Client: I have a nanobody directed at an anti-sigma factor antagonist from Chloroflexota, possibly a single domain of that protein. How does it sit?

The target sequence is: MIEVNVAQQGQVAVITVVGRVDSNTASEFDASLTGVIDKGTTQIVVDLSAVNYMSSAGLRVLVSALQKVQRVSGDVRLVQPTERVQEIIEMSGMDTIFQIFSTQVAATNSYTN

The starting nanobody is: QVQLVESGGGLVQAGGSLRLSCAASGFTDSILSMAWYRQAPGKEREWVAAIHSQSDFIRYADSVKGRFTISRDNAKNTVYLQMNSLKPEDTAVYYCNVYVLDPRYGLEEYWGQGTQVTVSA

Backbone model:
Amino acid sequence: MIEVNVAQQGQVAVITVVGRVDSNTASEFDASLTGVIDKGTTQIVVDLSAVNYMSSAGLRVLVSALQKVQRVSGDVRLVQPTERVQEIIEMSGMDTIFQIFSTQVAATNSYTN
Amino acid sequence: QVQLVESGGGLVQAGGSLRLSCAASGFTDSILSMAWYRQAPGKEREWVAAIHSQSDFIRYADSVKGRFTISRDNAKNTVYLQMNSLKPEDTAVYYCNVYVLDPRYGLEEYWGQGTQVTVSA
């Protein structure tokens, strides 16, 4: 099971994910991100600090969201991956296409800088 | 069709060397990263080394650092694993893994069928 919480901070949606993002939970993760994007939000922050595992299915959800918002000059920026998730991000090359921040404040401020 | 073909496995004595190759075909220039994993009998598949196709990023698992070297030939879409100072605990099936970023279909992950490496005492 995963838990997904969405908080709007101005033009930025901050999405906090808790648990494992794997093939069993990726659809819930996708639905939450898609819901935010479909409402018109193009500046997205995903907080991964409480995510203890991320499968390729979860990575696909992140990339899908990124590709959707990039068409309209938006972005998906990541916050505080755990040690395990950081390894997965680096090994898959996702760190070359996502900006990664240590705090939510740094990530949300990156859109207004 | 996308294919990954590993080669170079075999039987070697402890302290010896092997070089694995993984040739990727059916891809465009969208390969993002290439990696080696291994799975010993009765154990979970574990990561060994990774290399990005377009950056200087290279990383190794602690258990192989200093003994194994990953490299790539982008013209051939091939990744190599040079394995030196082999130990019996390196015995496993070695799998090639790639991530592909497709502008239409997003992130795709592919695995090879594996090549056996056996290190005798």

Consultant: Every structure and outcome here is a model's prediction, with no assay behind it. Numbering runs sequentially along each chain, without an antibody scheme.

The binder's CDR1 and CDR2, with framework residue W47, gather around target residues E90 to G93, where a helix gives way to a loop. Its CDR3 covers the helical stretch from target S56 to Q67 and reaches M94 and I97. Each round starts from the parent sequence, the best design so far.

Client: The first round makes A50→V and L107→V in the binder. What happens?

Consultant: A50, in CDR2, rests against target M91, while L107, in CDR3, lies across target L59, R60, V63 and M94. The variant ranks far worse. V50 still meets M91, but V107 misses L59. Valine may be too short at 107, too bulky at 50, or both.

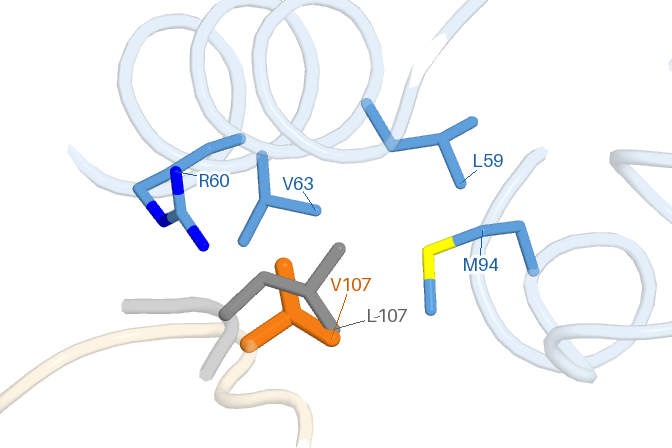
L107→V beside target L59, R60, V63 and M94, with the old side chain gray, the new one orange and target residues blue. Dashes in these pictures mark polar contacts in a single prediction; the text counts only contacts that most of the models share.

Client: What about S33→P with P103→V?

Consultant: S33, in CDR1, hydrogen-bonds to the backbone of target M91 and S92; P103, in CDR3, only grazes target Q67. The modelled interface deteriorates sharply, and the binder has no reliable placement. Proline cannot donate hydrogen bonds, a plausible cause, although replacing P103 could also loosen CDR3.

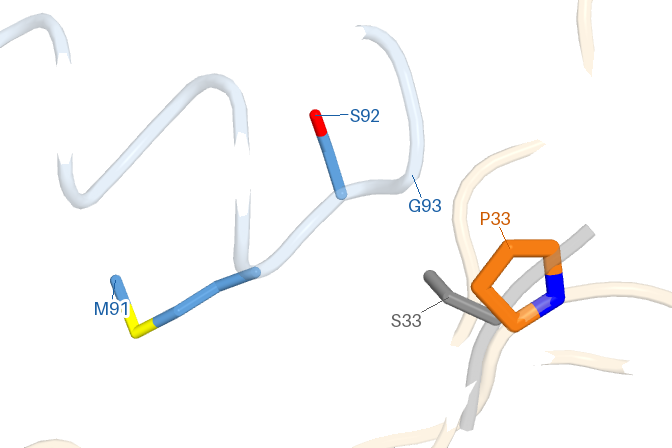
S33→P near target M91, S92 and G93, overlaid on the parent's pose.

Client: And Y99→F with L107→I?

Consultant: Y99, in CDR3, leans on target S56, L59 and S92, sharing L59 with L107. This pair scores far below the parent sequence. The binder shifts: F99 now meets target V63, M94 and I97, I107 moves to L66, Q70 and I97, and binder L101 loses I97. Isoleucine branches nearer the backbone and may fit leucine's site poorly, but this round cannot separate the mutations.

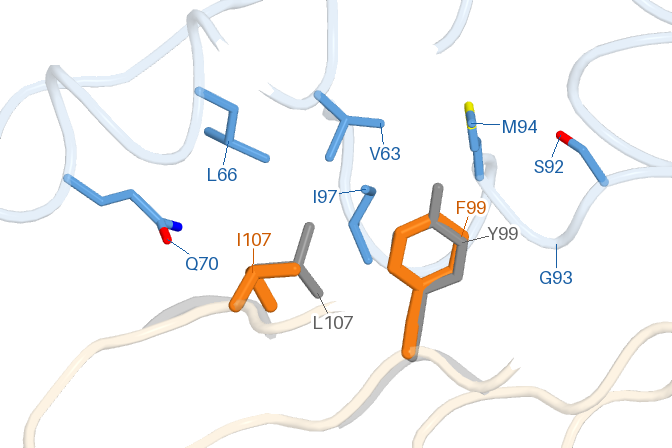
L107→I and Y99→F among target V63, L66, Q70, M94 and I97, with the old binder overlaid on the new pose.

Client: How do L32→F and S33→N fare in CDR1?

Consultant: L32 sits against target G93, next to the backbone hydrogen bonds of S33. The change is predicted to weaken binding greatly, and no dependable pose emerges. Both replacements are larger, so they may crowd a close approach to the target's main chain.

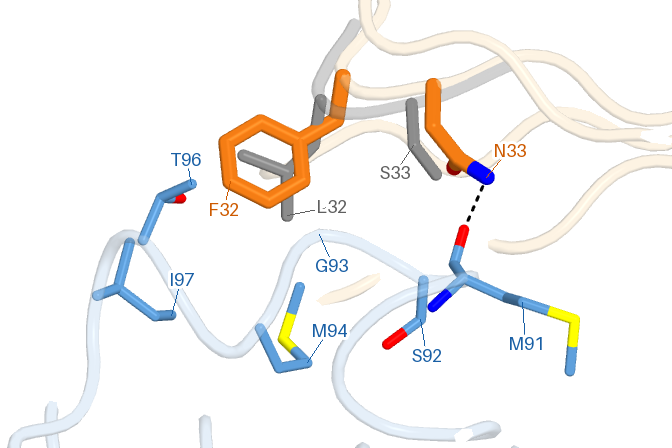
S33→N and L32→F near target M91, S92 and G93.

Client: Next is F57→H with L107→I.

Consultant: F57, in CDR2, lies against target E90, and L107 covers the largely hydrophobic patch around V63. The result ranks far worse, with the binder's position uncertain. Isoleucine at 107 is again suspect, though the smaller, more polar histidine could contribute.

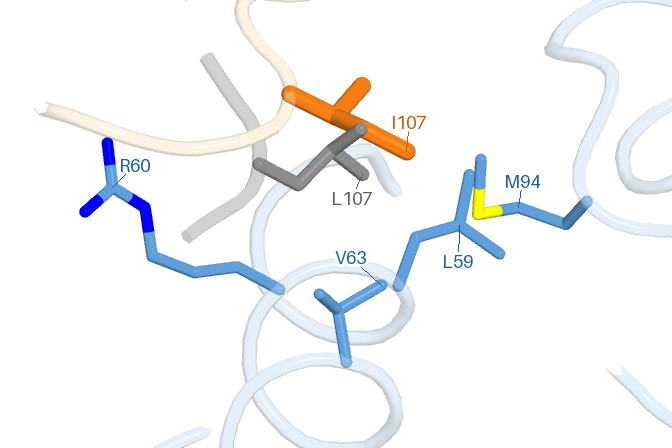
L107→I beside target L59, R60, V63 and M94.

Client: What follows from L32→I and L107→S?

Consultant: L32 covers target G93, and L107 the patch including L59 and M94. The modelled interface deteriorates severely, leaving no trustworthy arrangement. Serine offers little to a greasy surface, which probably matters, but the effect of I32 is unresolved.

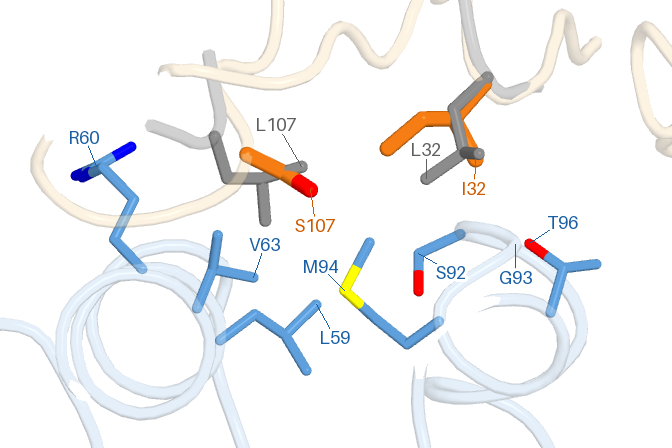
L107→S and L32→I near target L59, V63, G93 and M94, overlaid on the parent's pose.

Client: Suppose we combine F57→W and Y99→F.

Consultant: F57 touches target E90, while Y99 touches S56, L59 and S92. This variant ranks better and becomes the parent sequence. W57 spans both E90 and M91, and F99 retains S56 and S92, although its L59 contact and binder A50's contact with M91 drop out. The broader tryptophan ring may cover the site more fully, but neither mutation can claim the gain alone. Since phenylalanine is acceptable at 99 here, L107→I looks the likelier problem in round three.

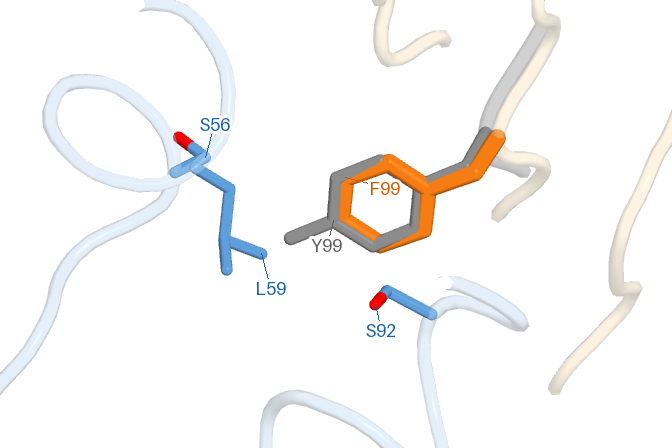
Y99→F beside target S56, L59 and S92.

Client: From that parent, what do F99→M and L101→V do?

Consultant: F99 rests on target S56 and S92, and L101, also in CDR3, on target I97. Together they score far below the parent. M99 keeps only S92, and V101 merely brushes V63, Q67, M94 and I97, while binder H52 picks up target T96. Losing a flat ring and shortening the leucine probably leave the packing loose.

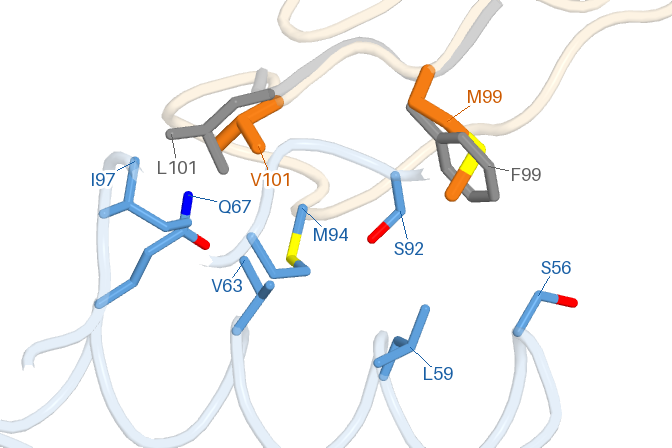
L101→V and F99→M among target S56, V63, S92, M94 and I97.

Client: What does H52→K do by itself?

Consultant: H52, in CDR2, hydrogen-bonds to the backbone of target E90 and lies against G93. The mutation is predicted to weaken binding. K52 touches E90 and forms a salt bridge with target D95, but loses the backbone bond and G93. An exposed charge pair on a flexible side chain apparently does not repay the snug fit of histidine.

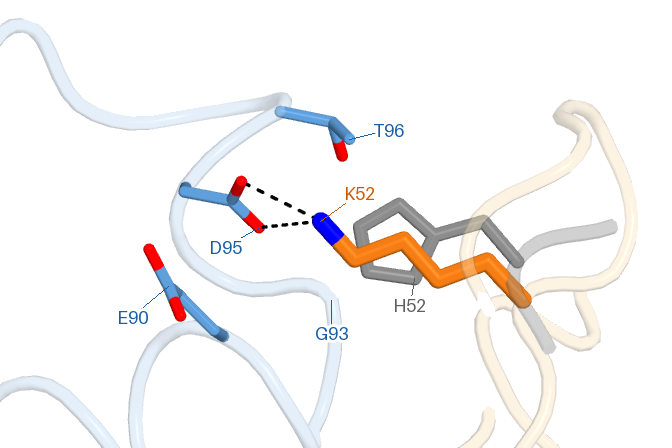
H52→K near target E90, G93, D95 and T96.

Client: How about S30→G with Y105→R?

Consultant: Neither S30 in CDR1 nor Y105 in CDR3 has a lasting contact with the target. The modelled interface improves, and both mutations pass into the parent sequence. G30 remains out of contact, and R105 only skims target R60. The contacts do not explain the gain; altered loop conformation is one possibility.

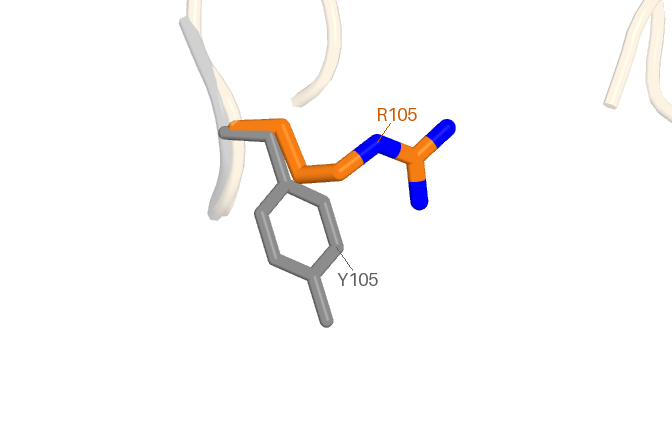
Y105→R, with no target residue close enough to be drawn.

Client: Now H52→K is paired with R104→G.

Consultant: H52 holds the E90 backbone and covers G93, whereas R104, in CDR3, has no stable target partner. The pair ranks worse. K52 again bridges to target D95, and G104 stays clear of the target. Losing the histidine's contacts could account for this without any effect from glycine.

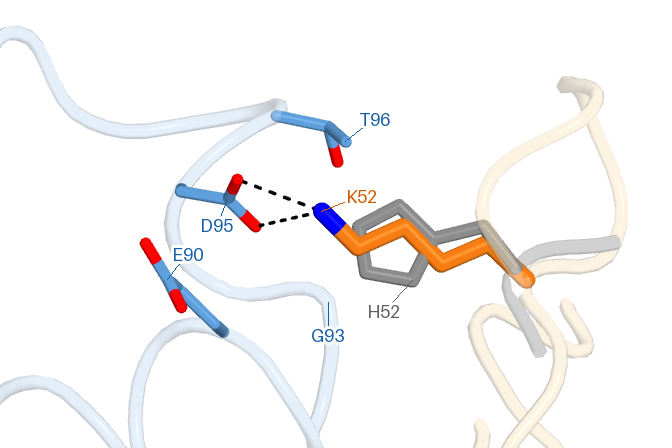
H52→K shown with target E90, G93, D95 and T96.

Client: What comes of L107→V and E108→S?

Consultant: In this parent, L107 covers its usual patch and also hydrogen-bonds through its backbone to target R60, which neighbouring E108 lightly touches. The variant scores far below the parent. Both positions keep their partners, but binder F99 loses target S56. That explains little of so large a drop; valine may pack less tightly, or removing an acid near R60 may cost some attraction.

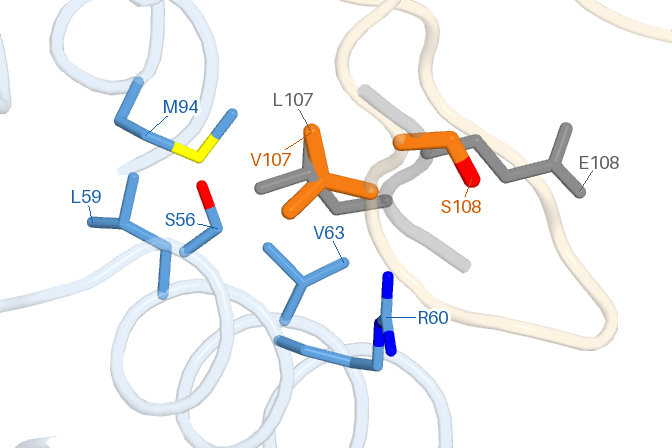
L107→V and E108→S beside target S56, L59, R60, V63 and M94.

Client: And L101→F with P103→T?

Consultant: L101 meets target I97, and P103 lies at the fringe of Q67. The prediction is for much weaker binding. F101 contacts V63 and Q67 instead of I97, and T103 makes a backbone hydrogen bond to Q67. Those additions seemingly cannot offset the loss of I97, of proline's stiffness, or of both.

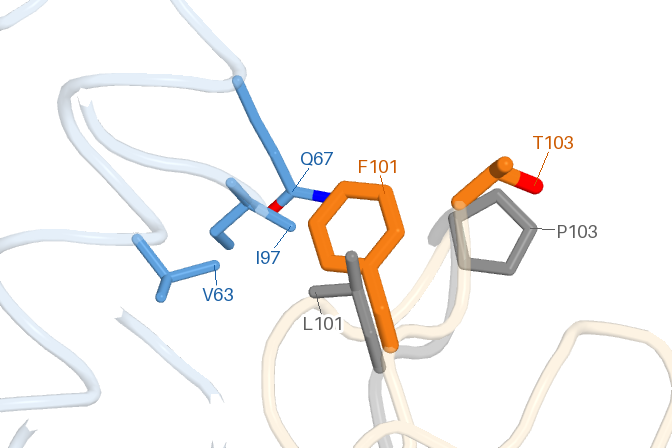
L101→F and P103→T near target V63, Q67 and I97.

Client: What about H52→K alone, now that the parent carries G30 and R105?

Consultant: H52 still engages the E90 backbone and G93. The modelled interface deteriorates. K52 touches E90 and pairs with D95, while binder S33 loses its hydrogen bond to the target S92 backbone. This suggests histidine also helps hold the neighbouring CDR1 contact in place.

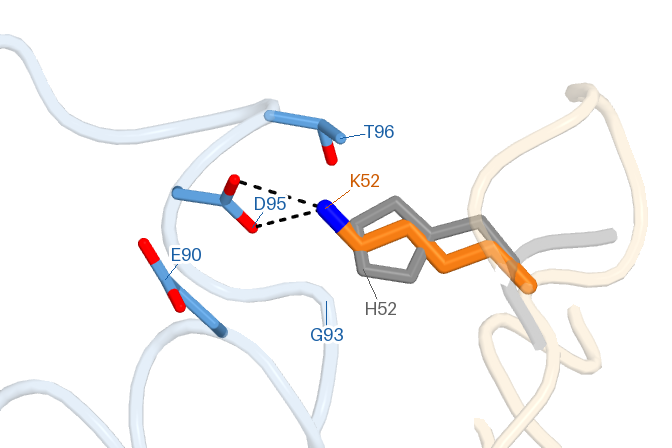
H52→K in the updated parent, near target E90, G93 and D95.

Client: Take F99→L with L101→F.

Consultant: F99 lies against target S56 and S92, and L101 against I97. Swapping them ranks far worse, and the model cannot settle on a placement. The composition is unchanged, so shape at each position probably matters more than overall hydrophobicity.

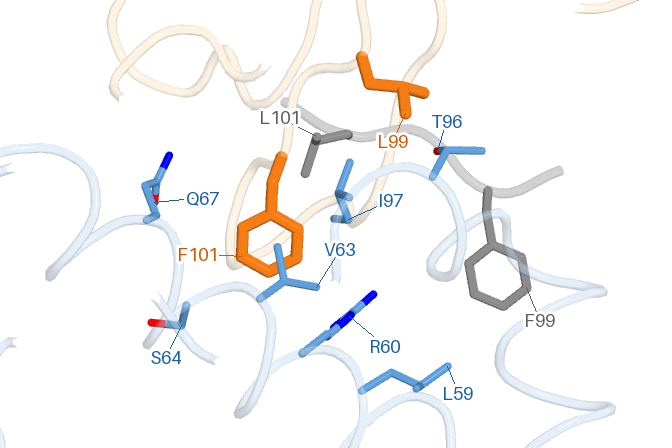
L101→F and F99→L near target L59, V63, Q67 and I97.

Client: What is the effect of E109→I?

Consultant: E109, late in CDR3, hydrogen-bonds to target S56. This single mutation is predicted to weaken binding greatly, and the pose becomes unreliable. Isoleucine's side chain cannot accept that bond, so the glutamate likely anchors this edge of the interface.

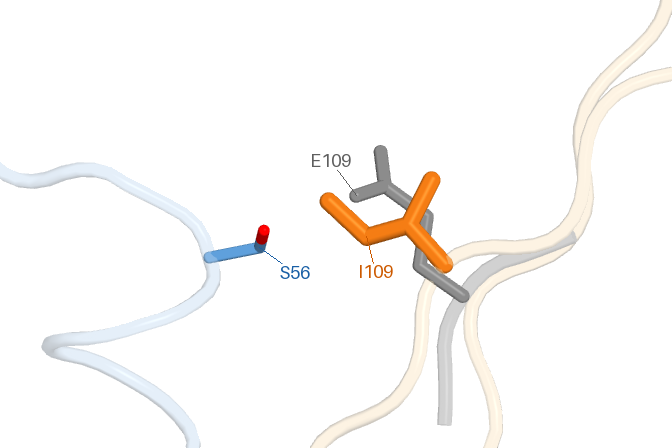
E109→I beside target S56, overlaid on the parent's pose.

Client: How does H52→Y with L101→M compare?

Consultant: H52 sits at target E90 and G93, and L101 at I97. The variant scores far below the parent, with no convincing docked position. Tyrosine may be too large for histidine's place, and methionine is more flexible than leucine; either could be responsible.

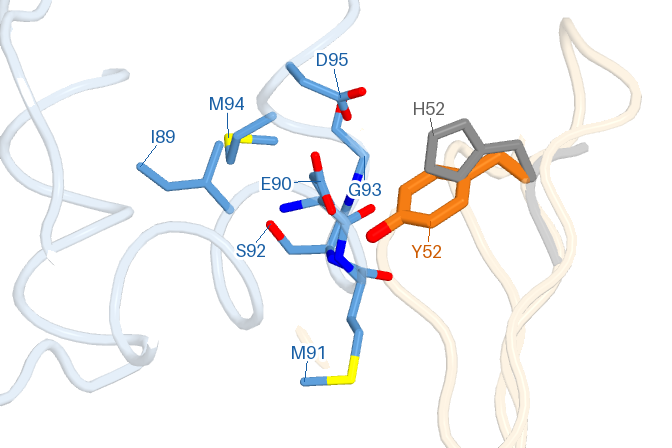
H52→Y near target E90, G93 and D95, overlaid on the parent's pose.

Client: What happens with S33→R and L107→V?

Consultant: S33 bonds to the backbone of target M91 and S92, while L107 spans L59, R60, V63 and M94. The modelled interface deteriorates badly. The binder adopts a different pose, with R33 hydrogen-bonding to target T96 and touching I97, and V107 keeping only V63. Arginine probably cannot fit where serine does, though valine at 107 also recurs in low-ranking variants.

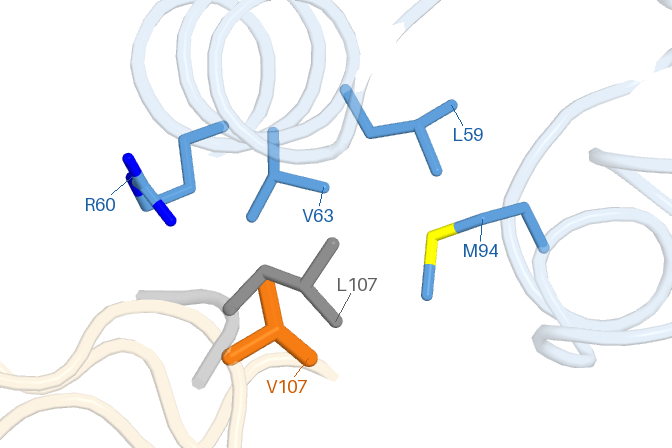
L107→V shown with target L59, R60, V63 and M94.

Client: And D102→Y?

Consultant: D102, in CDR3, hydrogen-bonds to target Q67 through its backbone. The variant ranks better and becomes the parent sequence. Y102 preserves that bond, binder P103 and G106 gain backbone bonds to Q67, and E109 now also nestles against target S56. The ring makes no evident contact itself, so it may work by reshaping the loop.

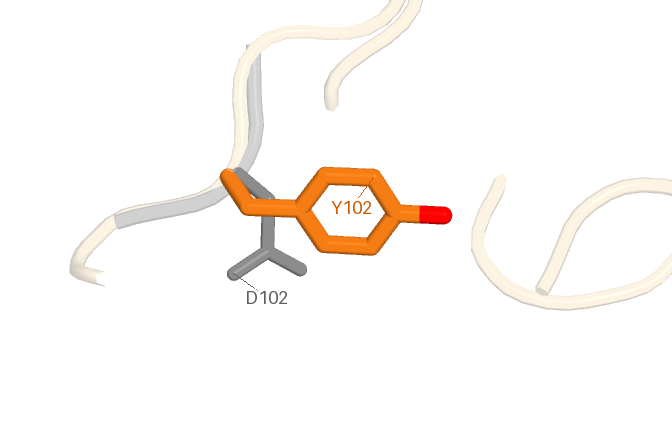
D102→Y, with no target residue near enough to be drawn.

Client: Which design is best overall?

Consultant: The one carrying S30→G, F57→W, Y99→F, D102→Y and Y105→R. It ranks far better than the start, with a confidently predicted interface in which A50 again meets target M91 and F99 meets L59.

Its sequence is: QVQLVESGGGLVQAGGSLRLSCAASGFTDGILSMAWYRQAPGKEREWVAAIHSQSDWIRYADSVKGRFTISRDNAKNTVYLQMNSLKPEDTAVYYCNVFVLYPRRGLEEYWGQGTQVTVSA

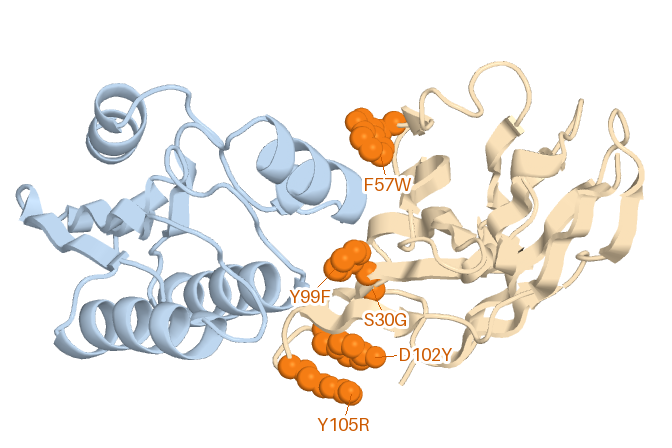
The final complex, with the target pale blue, the binder pale orange and side chains that differ from the start as orange spheres.

Client: So what does this target want from a binder?

Consultant: Around target E90 to G93, the predictions favor a close fit: small, hydrogen-bonding S33 and compact H52 against the backbone, L32 over G93, and W47, A50 and a broad ring at 57 around M91. From CDR3 they favor an aromatic residue at 99, leucine at 101 against target I97, and leucine at 107 across L59, R60, V63 and M94. Polar anchors complete the interface: E109 to target S56, and the loop's backbone to Q67, helped by tyrosine at 102.

They disfavor trading H52 for a salt bridge or making 109 hydrophobic. Replacing S33, L101 or L107, even conservatively, also looks risky, though that evidence comes entirely from paired mutations. Binder R104 ends up near the like-charged target R71, so more positive charge there deserves caution. The predictions leave most room for change at the rim and along the CDR3 tip, provided the central packing and hydrogen bonds survive.